# Designing a nanobody against synaptotagmin

The target is synaptotagmin: MVVMVEMQVILEVEVQEKLGDICFSLRYVPTAGKLTVVILEAKNLKKMDVGGLSDPYVKIHLMQNGKRLKKKKTTIKKNTLNPYYNESFSFEVPFEQIQKVQVVVTVLDYDKIGKNDAIGKVFVGYNSTGAELRHWSDMLANPRRPIAQWHTLQVEEEVDAMLAVKK

The starting nanobody, numbered sequentially rather than by an antibody scheme: QVQLAESGGGLVQPGGSLRLSCSASGGTDDLFYMGWYRQAPGKQRELVASILLSGSDSTNYADSVKGRFTISRDNVEKRVYLEMNNLKPEDTAVYYCNAFDVEDQYWGQGTQVTVSS

The predicted pose of the binder on its target:
């Protein structure tokens, strides 16, 4: 029984590394040019620290044309792989620019000794695909209404490669 | 302004069951998230279960309650429920209903759940 459970875990890792999930809402108010992101919670975060659980926090970058326009971050939640934030962040994005920006959400493990490494990452907005694009599209189709969705965290290097693709 | 009211708490023996209810009133149209939190004496408030109100009924559970607790909502009435089965002494806490729109979050007054012989 134990061997079969371990084999199932190994097979899932080989198909896709499981980094966790993050839940956030998006709201856009076109007349005010106000984009609001609420970081709600994350779950099942990959354990990064050898001696304990993670101390996760979330960075939100507003990007356009490969440039970081704005950066926000949540508080740090100690010793948890299932943090709850419920923290709201607003960005000024004029209506003529909303189709050109990306919102990049990165979950990091706080490390006092070294660099904070990303646990996982996603982005919505320009050039996003799949569930991330559906969330962005739902936000635009429902002006002034908050739309919340869960997202599966992806490997930072893969997301960064997607962000570097020019179209 | 949104107001939340909890009910259904009480004293129950280990292994027993309770169903908590939370009703939302006021300007509830912009709520997109509701959840149940609990706080035991001397401990931090922790998430128990959450549910998204937009689109599909996506839910999340604390590991300590998975398989024992179920969060649900009533689409006709603005209510969220927490069905708690196989209760354990460590589930003893004040349970709070929580709801969130973009600008504000709302909390109920709390309902006591005590699991004791």
């Amino acid at each position: 029984m134990v061997v079969m459970v371990e084999m199932q875990v190994i097979l899932e890792v080989e198909v896709q590394e499981k980094l966790g999930d993050i839940c956030f809402s998006l709201r856009y108010v076109p007349t005010a040019g106000k984009l609001t992101v609420v970081i709600l919670e994350a779950k099942n975060l990959k354990k990064m620290d050898v001696g304990g659980l993670s101390d996760p926090y979330v960075k939100i970058h507003l990007m356009q044309n490969g440039k970081r326009l704005k950066k926000k971050k949540t508080t740090i939640k100690k010793n948890t792989l299932n943090p709850y934030y419920n923290e709201s962040f607003s960005f000024e994005v004029p209506f003529e620019q909303i189709q050109k920006v990306q919102v990049v959400v990165t979950v990091l493990d706080y490390d006092k000794i070294g660099k904070n490494d990303a646990i996982g990452k996603v982005f919505v907005g320009y050039n996003s695909t799949g569930a991330e694009l559906r969330h962005w599209s739902d936000m635009l189709a429902n002006p002034r209404r908050p739309i919340a969705q869960w997202h599966t965290l992806q490997v930072e290097e893969e997301v960064d490669a997607m962000l570097a693709v020019k179209k | 302004q949104v107001q939340l009211a909890e009910s259904g708490g009480g004293l129950v023996q280990p292994g027993g069951s309770l169903r908590l209810s939370c009703s939302a009133s006021g300007g509830t149209d912009d709520l997109f998230y509701m959840g149940w939190y609990r706080q035991a004496p001397g401990k931090q408030r922790e998430l128990v279960a959450s549910i998204l109100l937009s689109g599909s009924d996506s839910t999340n559970y604390a590991d300590s309650v998975k398989g024992r607790f179920t969060i649900s909502r009533d689409n006709v009435e603005k209510r969220v429920y927490l069905e708690m089965n196989n209760l354990k002494p460590e589930d003893t806490a004040v349970y709070y209903c929580n709801a969130f729109d973009v600008e504000d979050q709302y909390w109920g007054q709390g309902t006591q759940v005590t699991v004791s012989s």

All structures and binding changes here are computed predictions, not measurements.

Round 1. The substitution p.Leu52Ile, in CDR2, is far superior to the starting design by the score. Leu52 packs against the target's Cys23, Ala148, Gln149 and Trp150, whereas Ile52 keeps only Cys23 and Ala148. Elsewhere, the nanobody's Tyr37 gains a hydrogen bond to the target's Asn86. Isoleucine branches nearer the backbone, and that shape may suit the site better despite its narrower reach. This variant becomes the parent, the design on which further substitutions build.

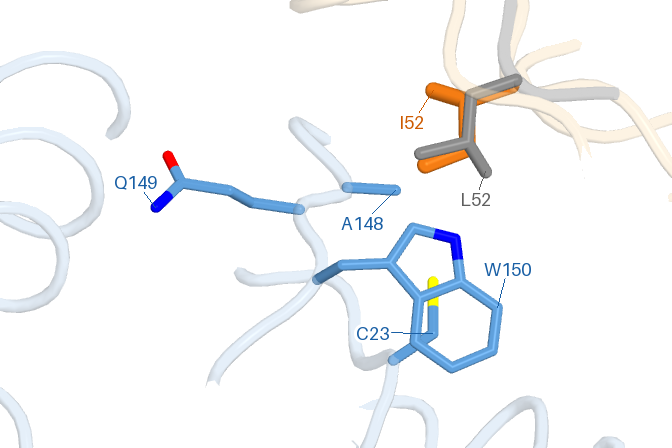
The p.Leu52Ile site, with the old side chain in gray, the new one in orange and target residues Cys23, Ala148, Gln149 and Trp150 in blue. Only one of the repeated predictions is pictured each time, with dashes for its possible hydrogen bonds; the description keeps to bonds found in a majority of the models.

Round 2. In CDR1, p.Tyr33Lys is far inferior to the parent by the score. Tyr33 rests against the target's Leu40 and hydrogen-bonds to its Glu41, but the lysine variant cannot be placed reliably. Lysine could in principle pair with the glutamate, so the missing ring is a likely problem. Tyr33 stays.

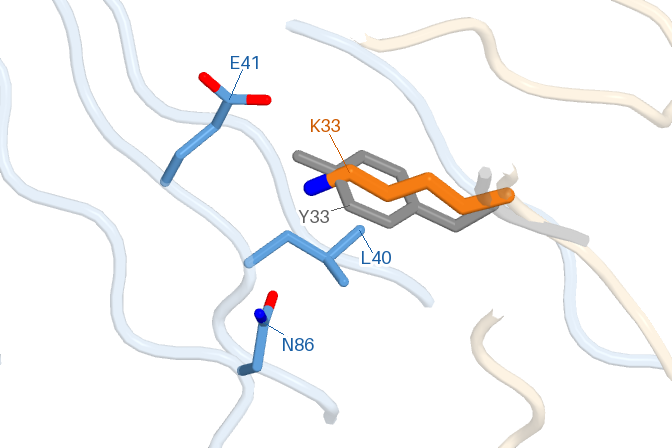
The p.Tyr33Lys variant overlaid on the parent's pose, near target residues Leu40, Glu41 and Asn86.

Round 3. By the score, p.Phe32Val is far inferior. The CDR1 phenylalanine spans the target's Ser25, Val38, Leu40, Pro146 and Ala148, while valine reaches only Pro146. The nanobody's Tyr33 adds packing against the target's Glu41, but Tyr37 loses its bond to Asn86. Valine seems too small for this largely nonpolar patch, and Phe32 is kept.

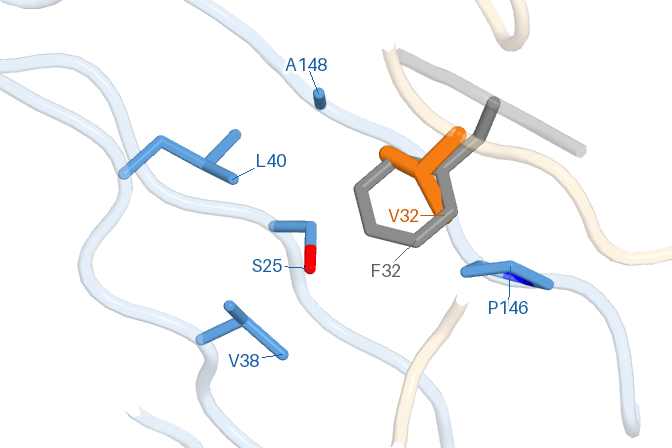
The p.Phe32Val site with target residues Ser25, Val38, Leu40, Pro146 and Ala148.

Round 4. With p.Ser58Asp, in CDR2, the design is superior by the score. Serine only grazes the target's Trp150, whereas aspartate packs against it. The nanobody's Ser54 loses a hydrogen bond to the target's Pro146 backbone. No salt bridge appears, so the benefit may come from closer contact with the tryptophan rather than from charge. Asp58 joins Ile52 in the parent.

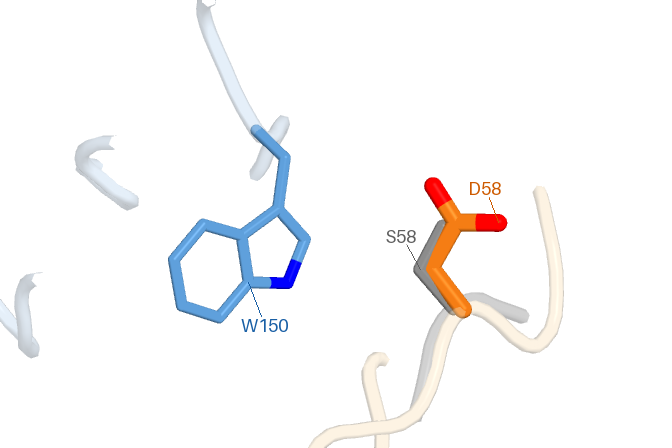
The p.Ser58Asp site beside the target's Trp150.

Round 5. Tried on the updated parent, p.Tyr33Lys is again far inferior by the score. Tyrosine's contacts with the target's Leu40 and Glu41 give way to an uncertain binding arrangement. Asp58 does not rescue the substitution, and the parent is unchanged.

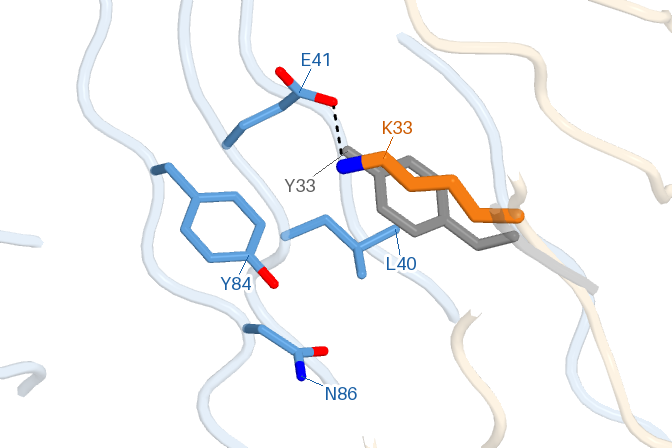
The p.Tyr33Lys site with target residues Leu40, Glu41, Tyr84 and Asn86.

Round 6. The reversion p.Ile52Leu proves far inferior by the score. Leucine adds the target's Trp150 to the Cys23, Ala148 and Gln149 that isoleucine touches in this parent, while the nanobody's Arg45 loses its backbone hydrogen bond to the target's Tyr84. As in round 1, touching more residues does not help, perhaps because leucine shifts how the whole nanobody sits. Ile52 remains.

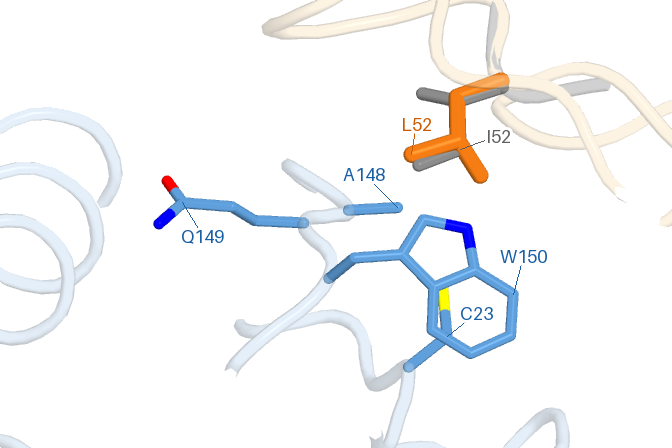
The p.Ile52Leu site with target residues Cys23, Ala148, Gln149 and Trp150.

Round 7. Also in CDR2, p.Ser54Glu is far inferior by the score. Ser54 packs against the target's Ile147 and hydrogen-bonds to the backbone of Ala148; with glutamate, the model finds no dependable placement. A negative charge may be poorly suited to lying so near backbone carbonyl oxygens. The serine is retained.

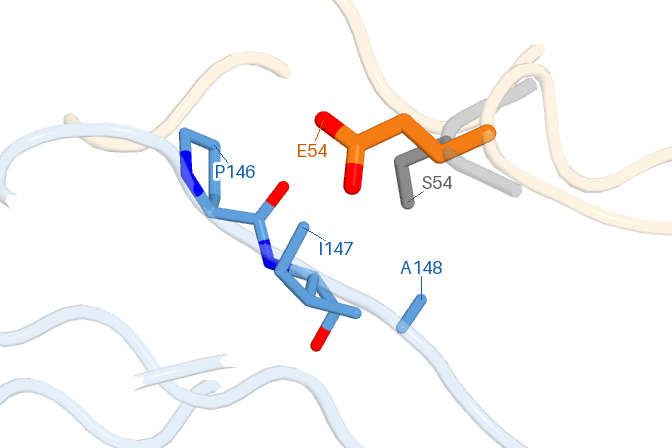
The p.Ser54Glu variant overlaid on the parent's pose, near target residues Pro146, Ile147 and Ala148.

Round 8. The score rates p.Ile52Met far inferior to the parent. Isoleucine lies against the target's Cys23, Ala148 and Gln149, but methionine leaves the docking in doubt. Since leucine and methionine are both hydrophobic, the preference here probably reflects isoleucine's compact, beta-branched shape. The parent keeps it.

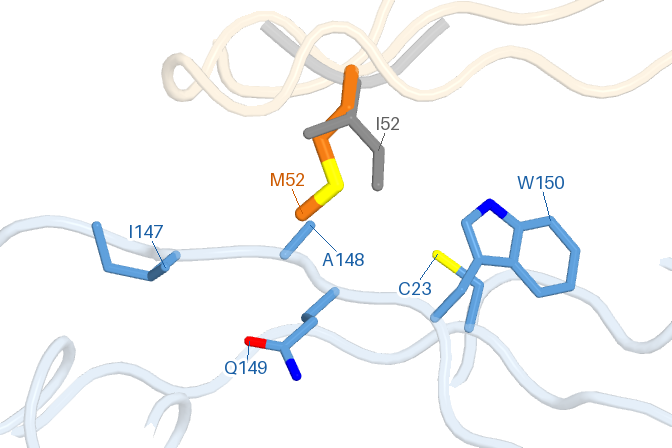
The p.Ile52Met variant overlaid on the parent's pose, near target residues Cys23, Ala148, Gln149 and Trp150.

Round 9. The p.Phe32Ile variant is far inferior by the score. Isoleucine holds the target's Ser25 and Pro146 but gives up Leu40 and Ala148. The nanobody's Ser54 rearranges its hydrogen bonds to the target's backbone, and Tyr37 again loses its bond to Asn86. Together with valine, this suggests that the patch needs the breadth of a ring, so Phe32 stays.

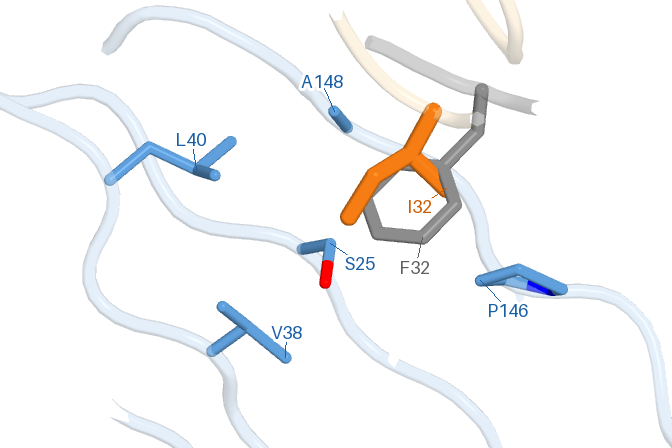
The p.Phe32Ile site with target residues Ser25, Val38, Leu40, Pro146 and Ala148.

Round 10. By the score, p.Tyr33Trp is inferior, though less severely than lysine. Like tyrosine, tryptophan packs against the target's Leu40 and hydrogen-bonds to Glu41. The nanobody's Leu47 gains a backbone hydrogen bond to the target's Tyr84, while Gln105 loses its bond to Asn86. The larger ring may nudge the interface, although the local contacts do not explain the decline. Tyr33 is kept.

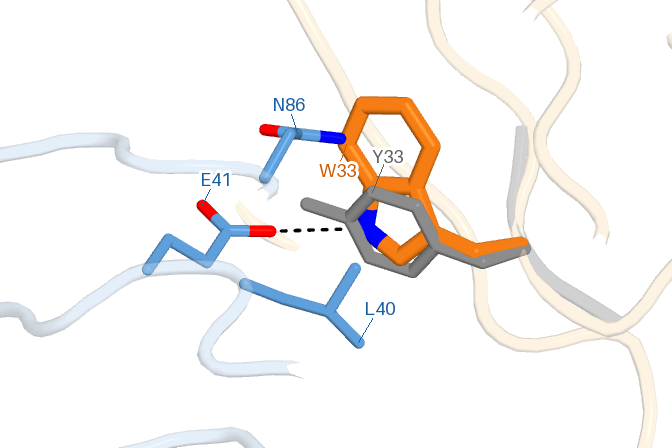
The p.Tyr33Trp site with target residues Leu40, Glu41 and Asn86.

Round 11. The substitution p.Tyr33Arg is far inferior by the score. Where tyrosine engages the target's Leu40 and Glu41, arginine yields no trustworthy arrangement. As with lysine, a positive charge near the glutamate apparently cannot replace an aromatic ring. The parent stands.

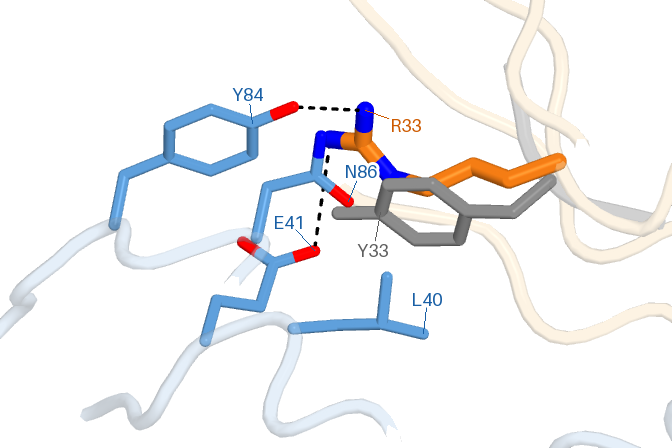
The p.Tyr33Arg site with target residues Leu40, Glu41, Tyr84 and Asn86.

Round 12. In CDR3, p.Phe100Leu is superior by the score. Phenylalanine packs against the target's Val38 and Asn86, and leucine against Asn86 alone. The nanobody's Ser54 trades its earlier bond to the target's Ala148 for a backbone-to-backbone one and regains the bond to Pro146. A smaller side chain may let the loops settle better, but round 9 shows the same Ser54 shift, so that shift alone is no explanation. Leu100 enters the parent.

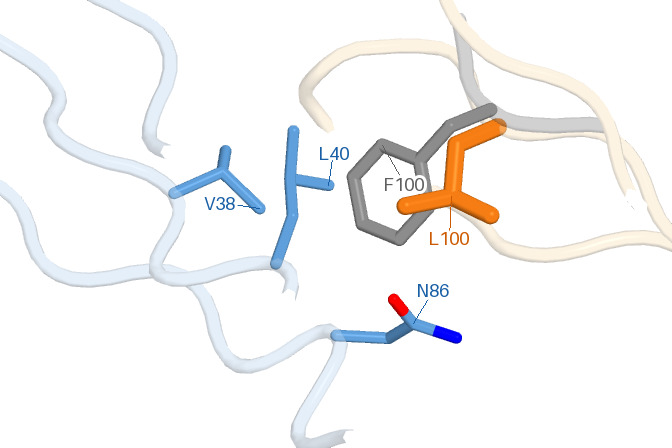
The p.Phe100Leu site with target residues Val38, Leu40 and Asn86.

Round 13. Shortening a CDR3 side chain with p.Glu103Asp gives a design far inferior by the score. Glu103 forms salt bridges with the target's Arg27 and Lys34, and with aspartate the complex is no longer predicted with any certainty. The charge is the same, so glutamate's extra methylene is probably needed to reach these partners. Glu103 remains.

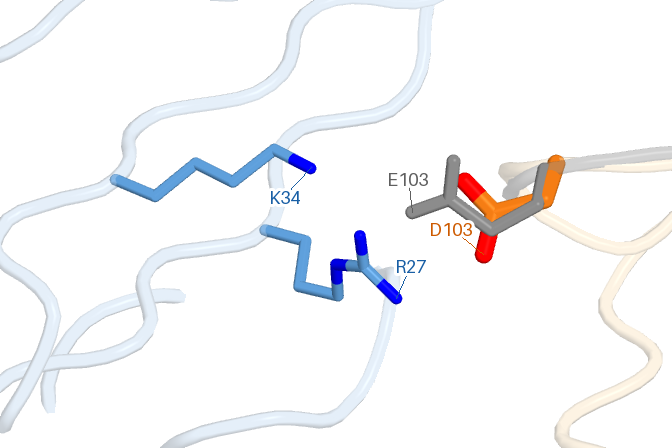
The p.Glu103Asp site with target residues Arg27 and Lys34.

Round 14. The p.Ser54His variant is about level with the parent by the score. Histidine keeps the backbone-to-backbone bond with the target's Ala148 and exchanges serine's bond to Pro146 for packing and a hydrogen bond with Arg145. The trade seems even, and it suggests that size alone is not glutamate's problem in round 7. The parent keeps Ser54.

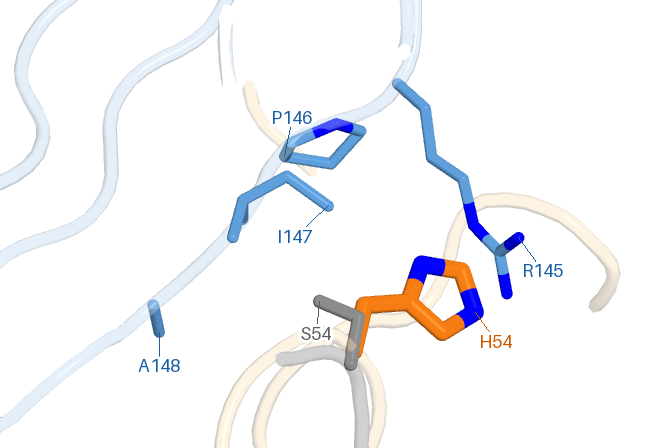
The p.Ser54His site with target residues Arg145, Pro146, Ile147 and Ala148.

Round 15. With p.Tyr33Leu, the result is far inferior by the score, and the nanobody's position becomes uncertain. Leucine might pack against the target's Leu40, but its side chain cannot make tyrosine's hydrogen bond to Glu41. All the variants here point to a need for both a ring and a hydrogen-bond donor. Tyr33 stays.

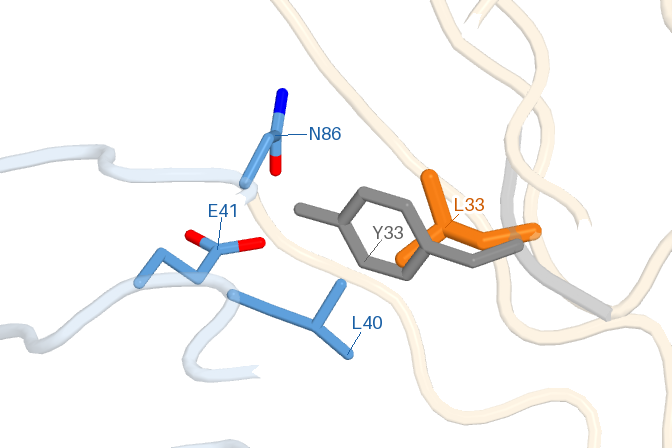
The p.Tyr33Leu variant overlaid on the parent's pose, near target residues Leu40, Glu41 and Asn86.

Round 16. The score places p.Ser56Asn, in CDR2, far inferior to the parent. Serine merely brushes the target's Ala148, and asparagine makes no consistent contact. Yet the nanobody's Phe32, Tyr37 and Arg45 lose contacts with the target's Val38, Asn86 and Tyr84, respectively. The effect looks indirect, perhaps through the shape of the loop, and Ser56 is retained.

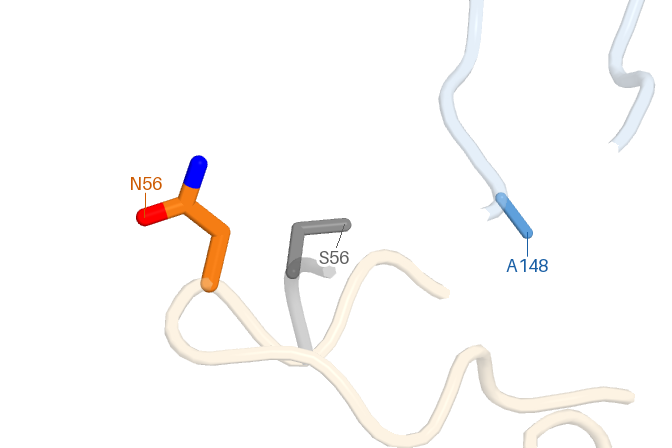
The p.Ser56Asn site near the target's Ala148.

The best design is the round 12 parent, p.Leu52Ile + p.Ser58Asp + p.Phe100Leu, which is far superior to the start by the score and has a confidently predicted interface.

Its sequence is: QVQLAESGGGLVQPGGSLRLSCSASGGTDDLFYMGWYRQAPGKQRELVASIILSGSDDTNYADSVKGRFTISRDNVEKRVYLEMNNLKPEDTAVYYCNALDVEDQYWGQGTQVTVSS

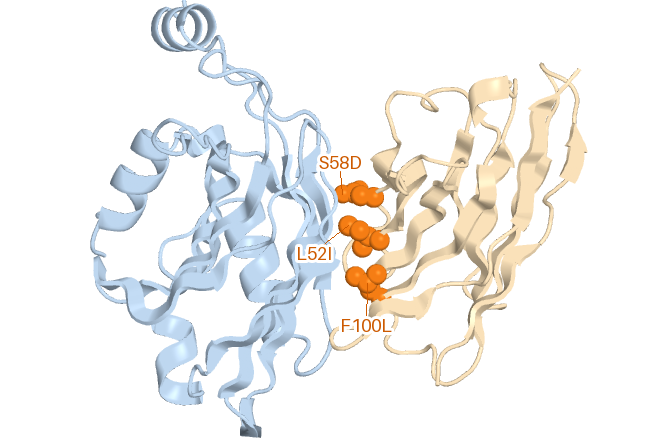
The final complex, with the target in pale blue, the nanobody in pale orange and the side chains that differ from the start as orange spheres.

Against this target, the predictions favor two aromatic anchors in CDR1. Phe32 covers the target's Ser25, Val38, Leu40, Pro146 and Ala148, and Tyr33 combines packing on Leu40 with a hydrogen bond to Glu41. In CDR2 they favor isoleucine at 52 against the target's Cys23 and Ala148, serine or histidine at 54 along its backbone, serine at 56, and aspartate at 58 against Trp150. In CDR3 they favor leucine at 100 beside the target's Asn86 and glutamate at 103 to reach Arg27 and Lys34.

Other modelled contacts go untested by substitution. The nanobody's Tyr37, Arg45, Leu47 and Gln105 engage the target's Tyr84 and Asn86, its Ser50 and Asn60 hydrogen-bond to the target's Glu41, and its Val102 packs against the target's Arg27, Thr36 and Pro146.

On the nanobody, the predictions argue against smaller aliphatic residues at 32, basic or aliphatic residues at 33 and, less strongly, tryptophan there. They also disfavor leucine or methionine at 52, glutamate at 54, asparagine at 56 and aspartate at 103. Throughout, side-chain shape and reach appear to matter more to predicted binding than the number of residues touched.